# A nanobody against the septum formation inhibitor MinC

The target is MinC from Pseudomonadota, a protein that helps control where a bacterial cell divides.

Target sequence: MESARAAGLAAAPDAPPARAEAPAAEVREVVREVVHEVEVVREVPVAGPGTVVVDKPLRSGQQVYARGADLVVMAVVSFGAEVIADGNIHVYAPLRGRAIAGARGNTEARIFSTCLEPQLVSIAGIYRTTETELPDNVRGKPAQVRLDGEKLLFEPLA

Starting nanobody (VHH, 123 residues): QVQLVESGGGLVQAGGSLRLSCTASGRTSDIYVTAWFRQAPGKERDRVSAIMHSADITWYHDSVKGRFTISRDNAKNTVYLQMNSLKPEDTAVYYCAADVRLRSSGGDSFDYWGQGTQVTVSS

Here is the predicted structure of the unmutated complex.
């Protein structure tokens, strides 16, 4: 049986630092020092690679997928761009494209943004297109998205 | 602008398996999500499973998890629902649906629907 293919809709070759760079804490430390030197390590079987950080804007047609990890995006996710994670997604910038958290079924995953204006959000396969229907208290504002049962809830980060 | 054709339904004994196919034609590149729904006589239509075409991300209703598998063959524009360990409660008309727009309708409405295929699971 052919399983789901993550690469079916890759828009461009991976966004520039899109790869899971690291397992857990050790890699986070190395990444911090490495702003100028080092490296990514290997695949740790259990802990997962931790957190993938993307600090460049994502433009239409670009996709980043943090497999087995959380994703932190420090720049705009433009309309037509797509960010995916098996864990949580944090966008500390306008989120205007698509965000897909908990992509392998983690119903506890959340999406956070300092400016929530997405085309589409999804957690664990439950999705909503939200560009024009978000309540005023979350649209374009700091907000989170979480599942409650089969409903996506949109809540201010106040 | 998108047409969906289901196939693979039929009669099967409890514990058996069936594989449903949903073949899309027309502007298939616009499809974001394909889903399977089912409706038993006298009941409301329920969402059974879905696949987001971005990265083939899947969802399953709790009543079918572990028994049903949704998958996609992009080259054939076809989405499959492999149904294993079938129970009489799975008896229903199964519909394929596709959502192609950011906002074409609210809530549970999908933009395009197939005609449905009957699945009957006998005791």
């Amino acid at each position: 049986m052919e399983s789901a293919r993550a690469a079916g809709l890759a828009a461009a070759p991976d966004a520039p630092p899109a790869r899971a760079e690291a397992p857990a804490a050790e890699v986070r430390e190395v990444v911090r020092e490495v702003v100028h030197e080092v490296e990514v390590v290997r695949e740790v079987p259990v802990a997962g690679p931790g957190t993938v950080v993307v600090d460049k804007p994502l433009r239409s047609g670009q996709q980043v997928y943090a497999r087995g990890a959380d994703l932190v995006v420090m720049a705009v996710v433009s309309f037509g761009a797509e960010v995916i994670a098996d864990g949580n997604i944090h966008v500390y910038a306008p989120l205007r494209g698509r965000a897909i958290a908990g992509a392998r079924g983690n119903t506890e995953a959340r999406i956070f943004s300092t400016c929530l204006e997405p085309q589409l959000v999804s957690i664990a396969g439950i999705y909503r297109t939200t560009e024009t229907e978000l309540p005023d208290n979350v649209r374009g504002k700091p907000a989170q998205v979480r599942l409650d049962g089969e409903k996506l809830l949109f809540e201010p980060l106040a | 602008q998108v047409q969906l054709v289901e196939s693979g339904g039929g009669l099967v004994q409890a514990g058996g398996s069936l594989r449903l196919s949903c073949t899309a034609s027309g502007r298939t590149s616009d499809i974001y999500v394909t889903a399977w729904f089912r409706q038993a006589p006298g009941k409301e239509r329920d969402r059974v499973s879905a696949i987001m075409h971005s990265a083939d991300i899947t969802w399953y209703h709790d009543s079918v998890k572990g028994r049903f598998t949704i998958s996609r063959d992009n080259a054939k524009n076809t989405v499959y629902l492999q149904m294993n360990s079938l129970k009489p409660e799975d008896t229903a008309v199964y519909y394929c649906a596709a959502d192609v727009r950011l906002r074409s309708s609210g809530g549970d409405s999908f933009d395009y629907w197939g005609q449905g295929t009957q699945v009957t699971v006998s005791s």

Residues are numbered sequentially along each chain, not by an antibody scheme. All structures and binding effects here are model predictions, and experiments might show otherwise.

The starting design sits against a face of MinC made largely of strands. In the binder's CDR1, Tyr32 hydrogen-bonds to target Arg98, and Val33 rests against target Tyr127. CDR2 supplies much of the nonpolar contact: Met52 meets the target's Ile100, Ser122 and Tyr127, Ala55 its Tyr65, Ile57 its Ile100 and Ala103, and Trp59 its Ile126. Binder Ser54 hydrogen-bonds to target Glu82. In CDR3, Asp99 hydrogen-bonds to target Tyr127, while Leu102 lies against the target's Phe79, Gln119 and Glu131.

Each variant edits the binder and is compared with the parent, the best design up to that point.

## 1. I57G

With I57G in CDR2, predicted affinity falls. The isoleucine covers a nonpolar patch formed by target Ile100 and Ala103, and the glycine variant cannot be placed reliably on MinC. Removing the side chain probably uncovers this patch and also makes the loop more flexible. The parent stays.

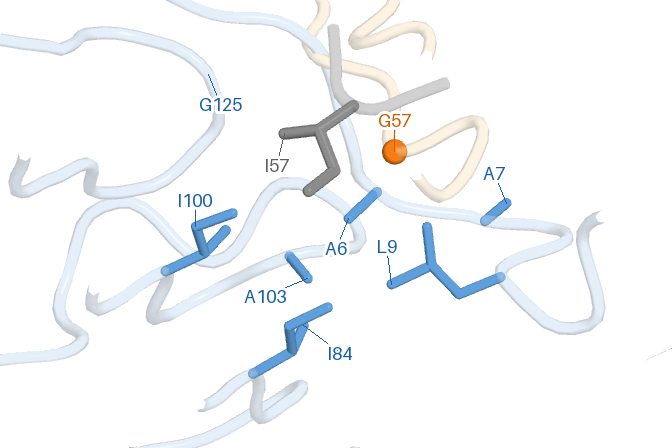
I57G near target Ile84, Ile100 and Ala103, with the old side chain gray, the new one orange and target residues blue. In every panel, a dashed line is a polar contact in that particular model; the text counts only contacts that most of the models share.

## 2. H53W

H53W, also in CDR2, lowers predicted affinity and is dropped. Binder His53 has no consistent partner on MinC, and with tryptophan the binding arrangement becomes uncertain. The contacts do not explain the loss, though the larger ring might disturb a loop whose neighboring residues do touch the target.

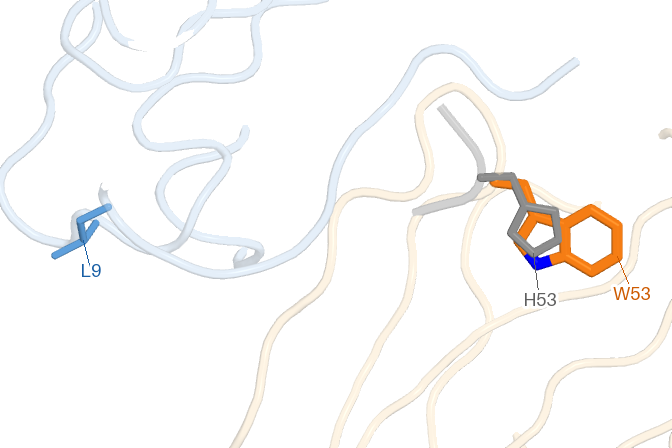
H53W with target Leu9.

## 3. A50W

Predicted affinity rises sharply with A50W, at the start of CDR2. The alanine makes no lasting contact with MinC. Tryptophan reaches target Ile126 and Tyr127 and hydrogen-bonds to the backbone of target Gly125. The binder settles into a different position, in which its framework Arg47 forms a salt bridge with target Glu150.

The indole appears well suited here, since it offers a broad surface to nonpolar side chains and an NH to an exposed backbone. This variant becomes the parent.

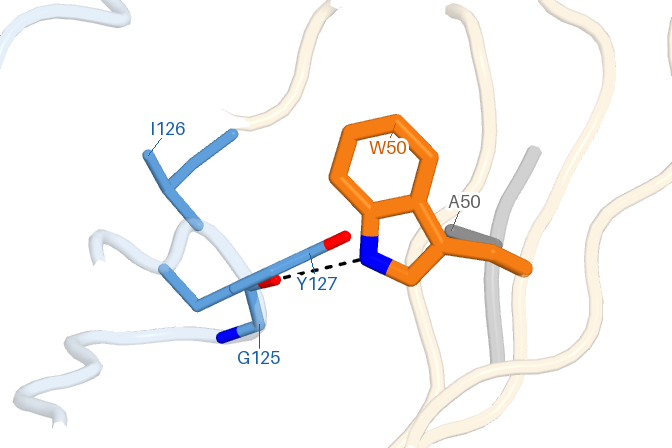
A50W with target Gly125, Ile126 and Tyr127.

## 4. W59S

W59S, at the far end of CDR2, brings a steep fall in predicted affinity. In the parent, Trp59 lies across target Gly125 and Ile126; with serine, no dependable complex emerges. Glycine leaves the target's backbone open to a flat ring, and a small polar side chain probably cannot replace that cover. Trp59 is kept.

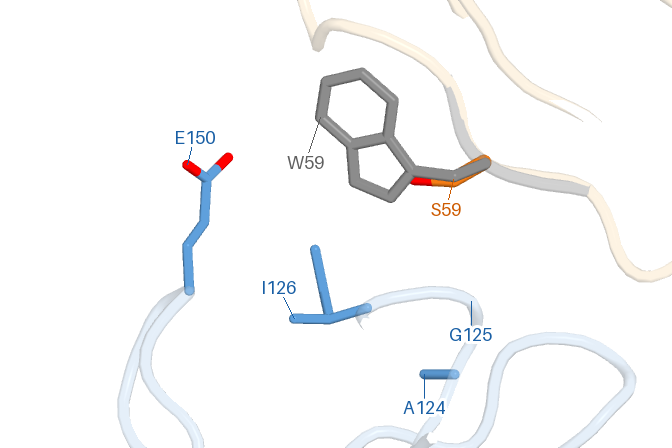
W59S laid onto the parent's pose, with target Ala124, Gly125, Ile126 and Glu150.

## 5. R101N/G107S

The CDR3 pair R101N/G107S raises predicted affinity. Binder Arg101 only grazes target Thr129, as Gly107 does target Tyr127, and neither replacement keeps a regular contact.

The gains lie between the edited positions. Binder Ser104 now rests against target Arg128, and Ser105 hydrogen-bonds to the backbone of target Tyr127, including through its own backbone. Meanwhile, binder Tyr32 leaves target Arg98, and Met52 leaves target Ile100. The edits may favor a loop shape that fits along the target strand, but neither can be credited alone. Both pass into the new parent.

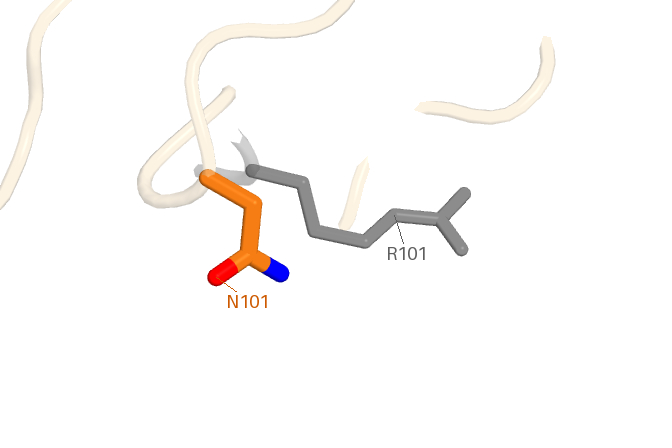
R101N, with no target residue near enough to be drawn.

## 6. S105D

S105D in CDR3 leaves predicted affinity about level. The serine contacts target Ile126 and Tyr127 and bonds to the latter's backbone, whereas aspartate only brushes target residues 127 to 129. The binder repositions, and its Leu102 and Ser104 lose contacts. Its Tyr32, however, gains a hydrogen bond to target Glu82 and contact with target Arg98 and Leu120. Gains in CDR1 may offset the losses in CDR3. The parent retains Ser105.

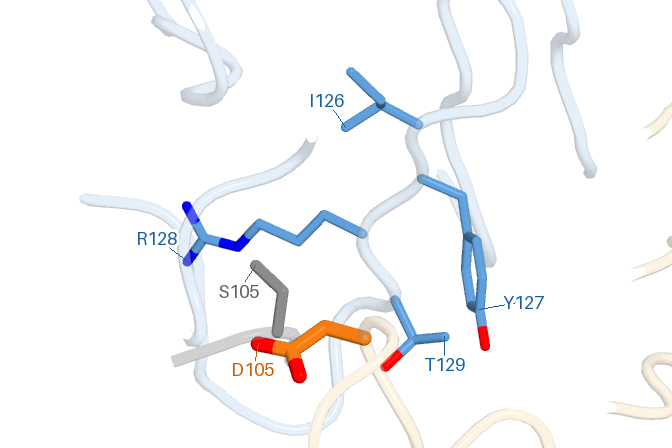
S105D with target Ile126, Tyr127, Arg128 and Thr129.

## 7. V33I

With V33I in CDR1, predicted affinity rises. Both side chains lean on target Tyr127, and isoleucine's extra carbon plausibly fills the space beside the ring more fully.

Nearby contacts adjust. Binder Tyr32 returns to target Arg98, and Met52 gains target Ser122 and Gly125. Binder Trp50 loses target Ile126, while Met52 and Leu102 give up target Leu120. The benefit may therefore come from this wider resettling as well as from the added carbon. The variant takes over as parent.

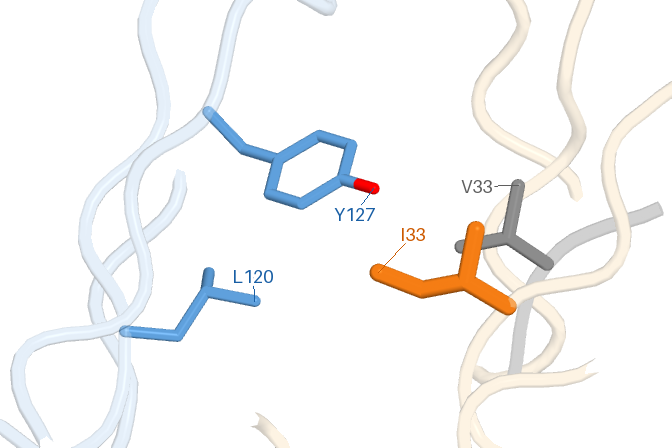
V33I with target Leu120 and Tyr127.

## 8. G106M

Predicted affinity falls with G106M in CDR3. The parent's Gly106 hydrogen-bonds through its backbone to target Tyr127, which methionine scarcely reaches. Binder Ser104 also loses its snug fit against that tyrosine, and Arg103 leaves target Glu131, although Tyr32 gains a bond to target Glu82. Glycine may permit a close turn that a long side chain hinders, and it stays in the design.

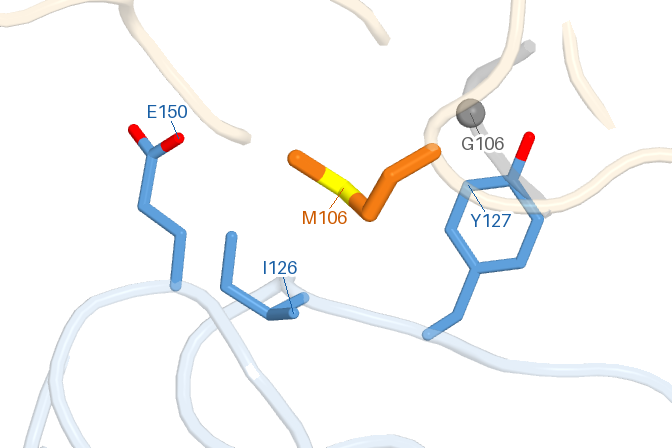
G106M with target Ile126, Tyr127 and Glu150.

## 9. L102I/S104A

The CDR3 edits L102I/S104A produce a large fall in predicted affinity. Binder Leu102 contacts target Arg98 and Gln119 and makes a backbone hydrogen bond to target Thr129. Isoleucine still touches Arg98 and meets target Leu120 and Thr129, but loses Gln119 and that bond.

Binder Ser104 both touches and hydrogen-bonds to target Tyr127. Alanine, lacking the hydroxyl, makes only backbone bonds to target Thr129 and Glu131. In CDR2, Met52 loses target Ser122 and Gly125, and Ser54 loses its backbone bond to target Gln63. Either edit could be responsible, and neither is kept.

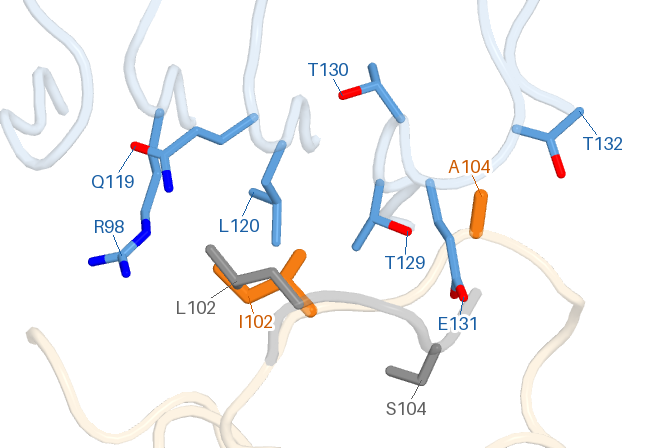
L102I/S104A with target Arg98, Gln119, Leu120, Thr129 and Glu131.

## 10. S104D

S104D sends predicted affinity steeply down. Where the CDR3 serine engages target Tyr127, aspartate lies against target Arg128 and hydrogen-bonds to target Thr129, including its backbone. The binder moves, separating its Tyr32 from target Arg98 and its Met52 from target Ser122 and Gly125. The carboxylate finds partners, but apparently at the expense of the fit elsewhere. The parent is unchanged.

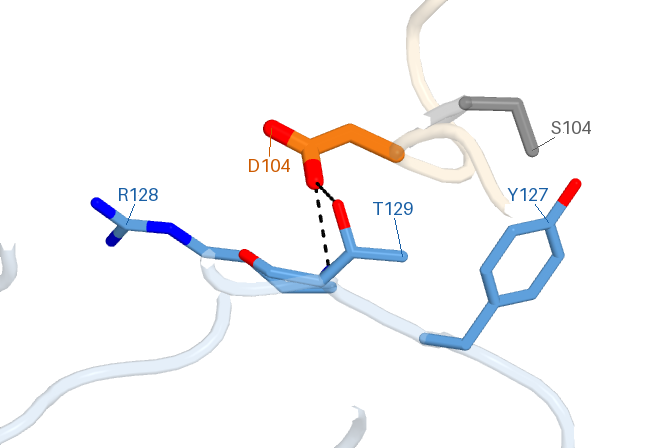
S104D with target Tyr127, Arg128 and Thr129.

## 11. S104L

With S104L, predicted affinity falls a long way. Leucine loses the serine's bonds to target Tyr127 and Thr129 and only skims target Thr129 and Glu131. Binder Met52 and Arg103 also lose contacts, and new ones from Tyr32 and Leu102 to target Leu120 do not compensate.

Alanine, aspartate and leucine all forfeit the Tyr127 hydrogen bond, which suggests that this position needs a small, neutral hydroxyl side chain. Ser104 stays.

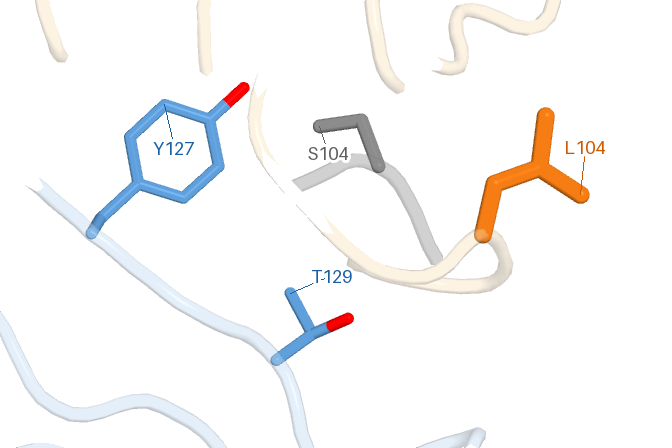
S104L with target Tyr127 and Thr129.

## 12. W50A

W50A restores the original CDR2 alanine, and predicted affinity falls sharply. The tryptophan's bond to the target Gly125 backbone and its contact with target Tyr127 vanish, with nothing from alanine in their place. As the binder reorients, the salt bridge from its Arg47 to target Glu150 breaks, and Met52 leaves target Ser122 and Gly125. Binder Tyr32 gains bonds to target Glu82 and Arg98, seemingly too little in exchange. Trp50 appears to anchor the whole arrangement and is retained.

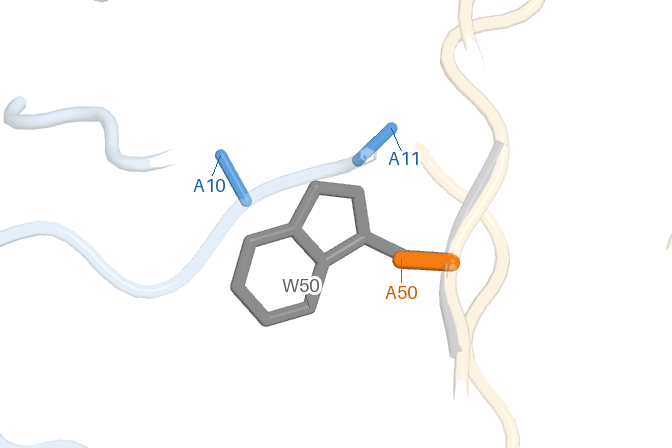
W50A with the old binder laid onto the new pose, showing target Ala10 and Ala11.

## 13. M52L

A large fall in predicted affinity follows M52L in CDR2. Methionine spans target Ser122, Gly125 and Tyr127, while leucine touches only the tyrosine. In CDR3, Ser104 and Gly106 lose their hydrogen bonds to that same residue. Although both side chains are nonpolar, methionine's flexible, unbranched chain probably follows this surface in a way leucine cannot. The parent keeps Met52.

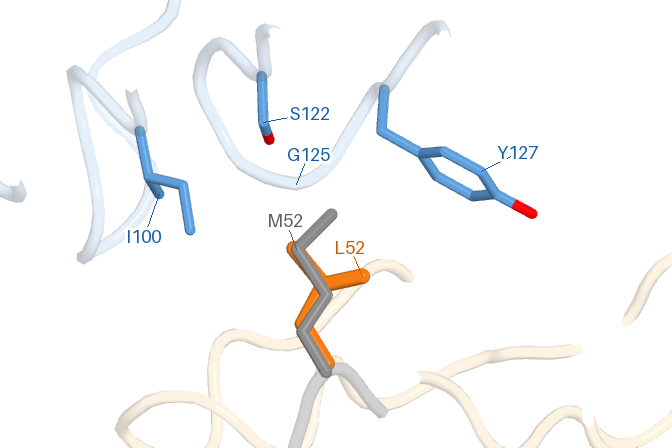
M52L with target Ile100, Ser122, Gly125 and Tyr127.

## 14. R103S

Predicted affinity falls with R103S in CDR3. The arginine lies against target Glu131, whereas serine makes only glancing contact with target Thr129. The binder shifts: its Met52 loses target Ser122 and Gly125, its Ser54 loses target Gln63, and its Tyr32 bonds to target Glu82. Arginine's reach, and perhaps its positive charge near the glutamate, may steady the loop. The edit is set aside.

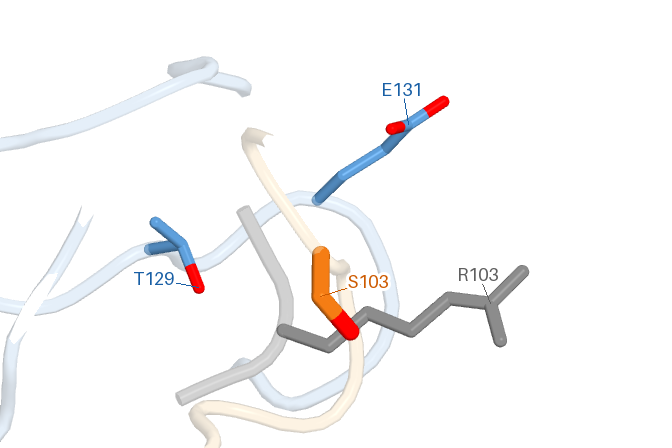
R103S with target Thr129 and Glu131.

## 15. A55R/I57F

A55R/I57F in CDR2 lowers predicted affinity greatly. In the parent, Ala55 fits against target Tyr65, and Ile57 against target Ile100 and Ala103. With both enlarged, the model finds no convincing placement for the binder. Crowding is a plausible cause, though it cannot be assigned to either edit. The parent stands.

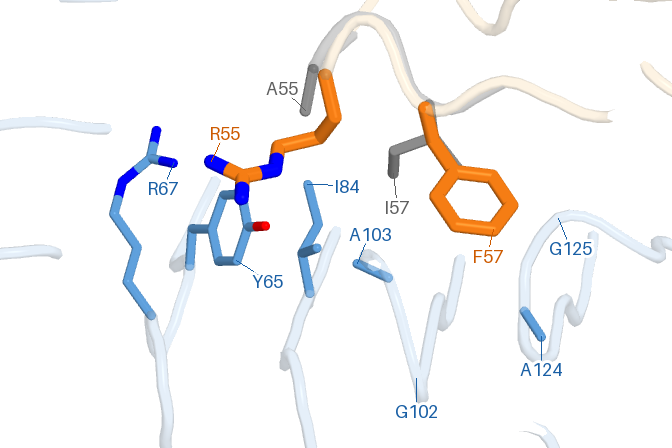
A55R/I57F laid onto the parent's pose, with target residues including Tyr65, Arg67, Ile84 and Ala103.

## The resulting design

The best design is variant 7, which carries V33I/A50W/R101N/G107S. Its predicted affinity is far above that of the start, and its interface is modelled with confidence.

Final sequence: QVQLVESGGGLVQAGGSLRLSCTASGRTSDIYITAWFRQAPGKERDRVSWIMHSADITWYHDSVKGRFTISRDNAKNTVYLQMNSLKPEDTAVYYCAADVNLRSSGSDSFDYWGQGTQVTVSS

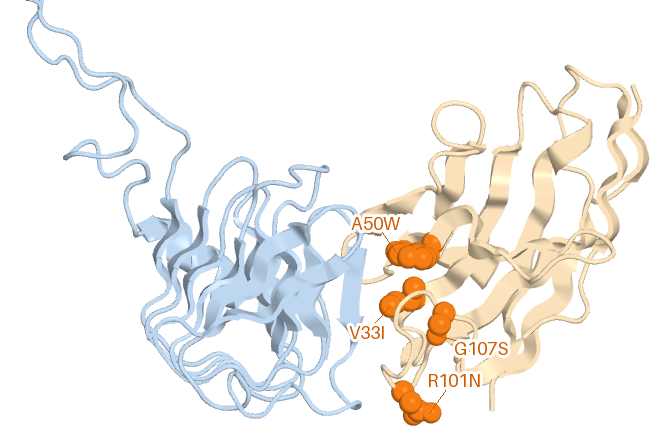
The final complex, with the target pale blue, the binder pale orange and side chains that differ from the start as orange spheres.

## What MinC wants from a binder

The predictions favor a binder that gathers all three CDRs around target Tyr127 and covers the adjoining Gly125 and Ile126. This calls for large aromatic rings at binder positions 50 and 59, flexible methionine at 52, and isoleucine in preference to valine at 33. Alongside, binder Ile57 suits the target's Ile100 and Ala103 patch, with small Ala55 against target Tyr65.

In CDR3, the predictions favor serine at 104 and glycine at 106 for hydrogen bonding to target Tyr127, and arginine at 103 beside target Glu131. Binder Leu102, Asn101 and Ser107 belong to the favored loop, though each was tested only in a paired edit. At the edge, binder Arg47 pairs with target Glu150; binder Asp62 brings a like charge close to that glutamate, and its cost is untested.

The predictions disfavor shrinking binder positions 50, 57, 59 or 103, branching at 52, adding bulk at 53 or 106, enlarging 55 and 57 together, and placing an acidic or bulky nonpolar side chain at 104. A new hydrogen bond is not enough by itself: the one from binder Tyr32 to target Glu82 recurs in variants whose predicted affinity is level or lower.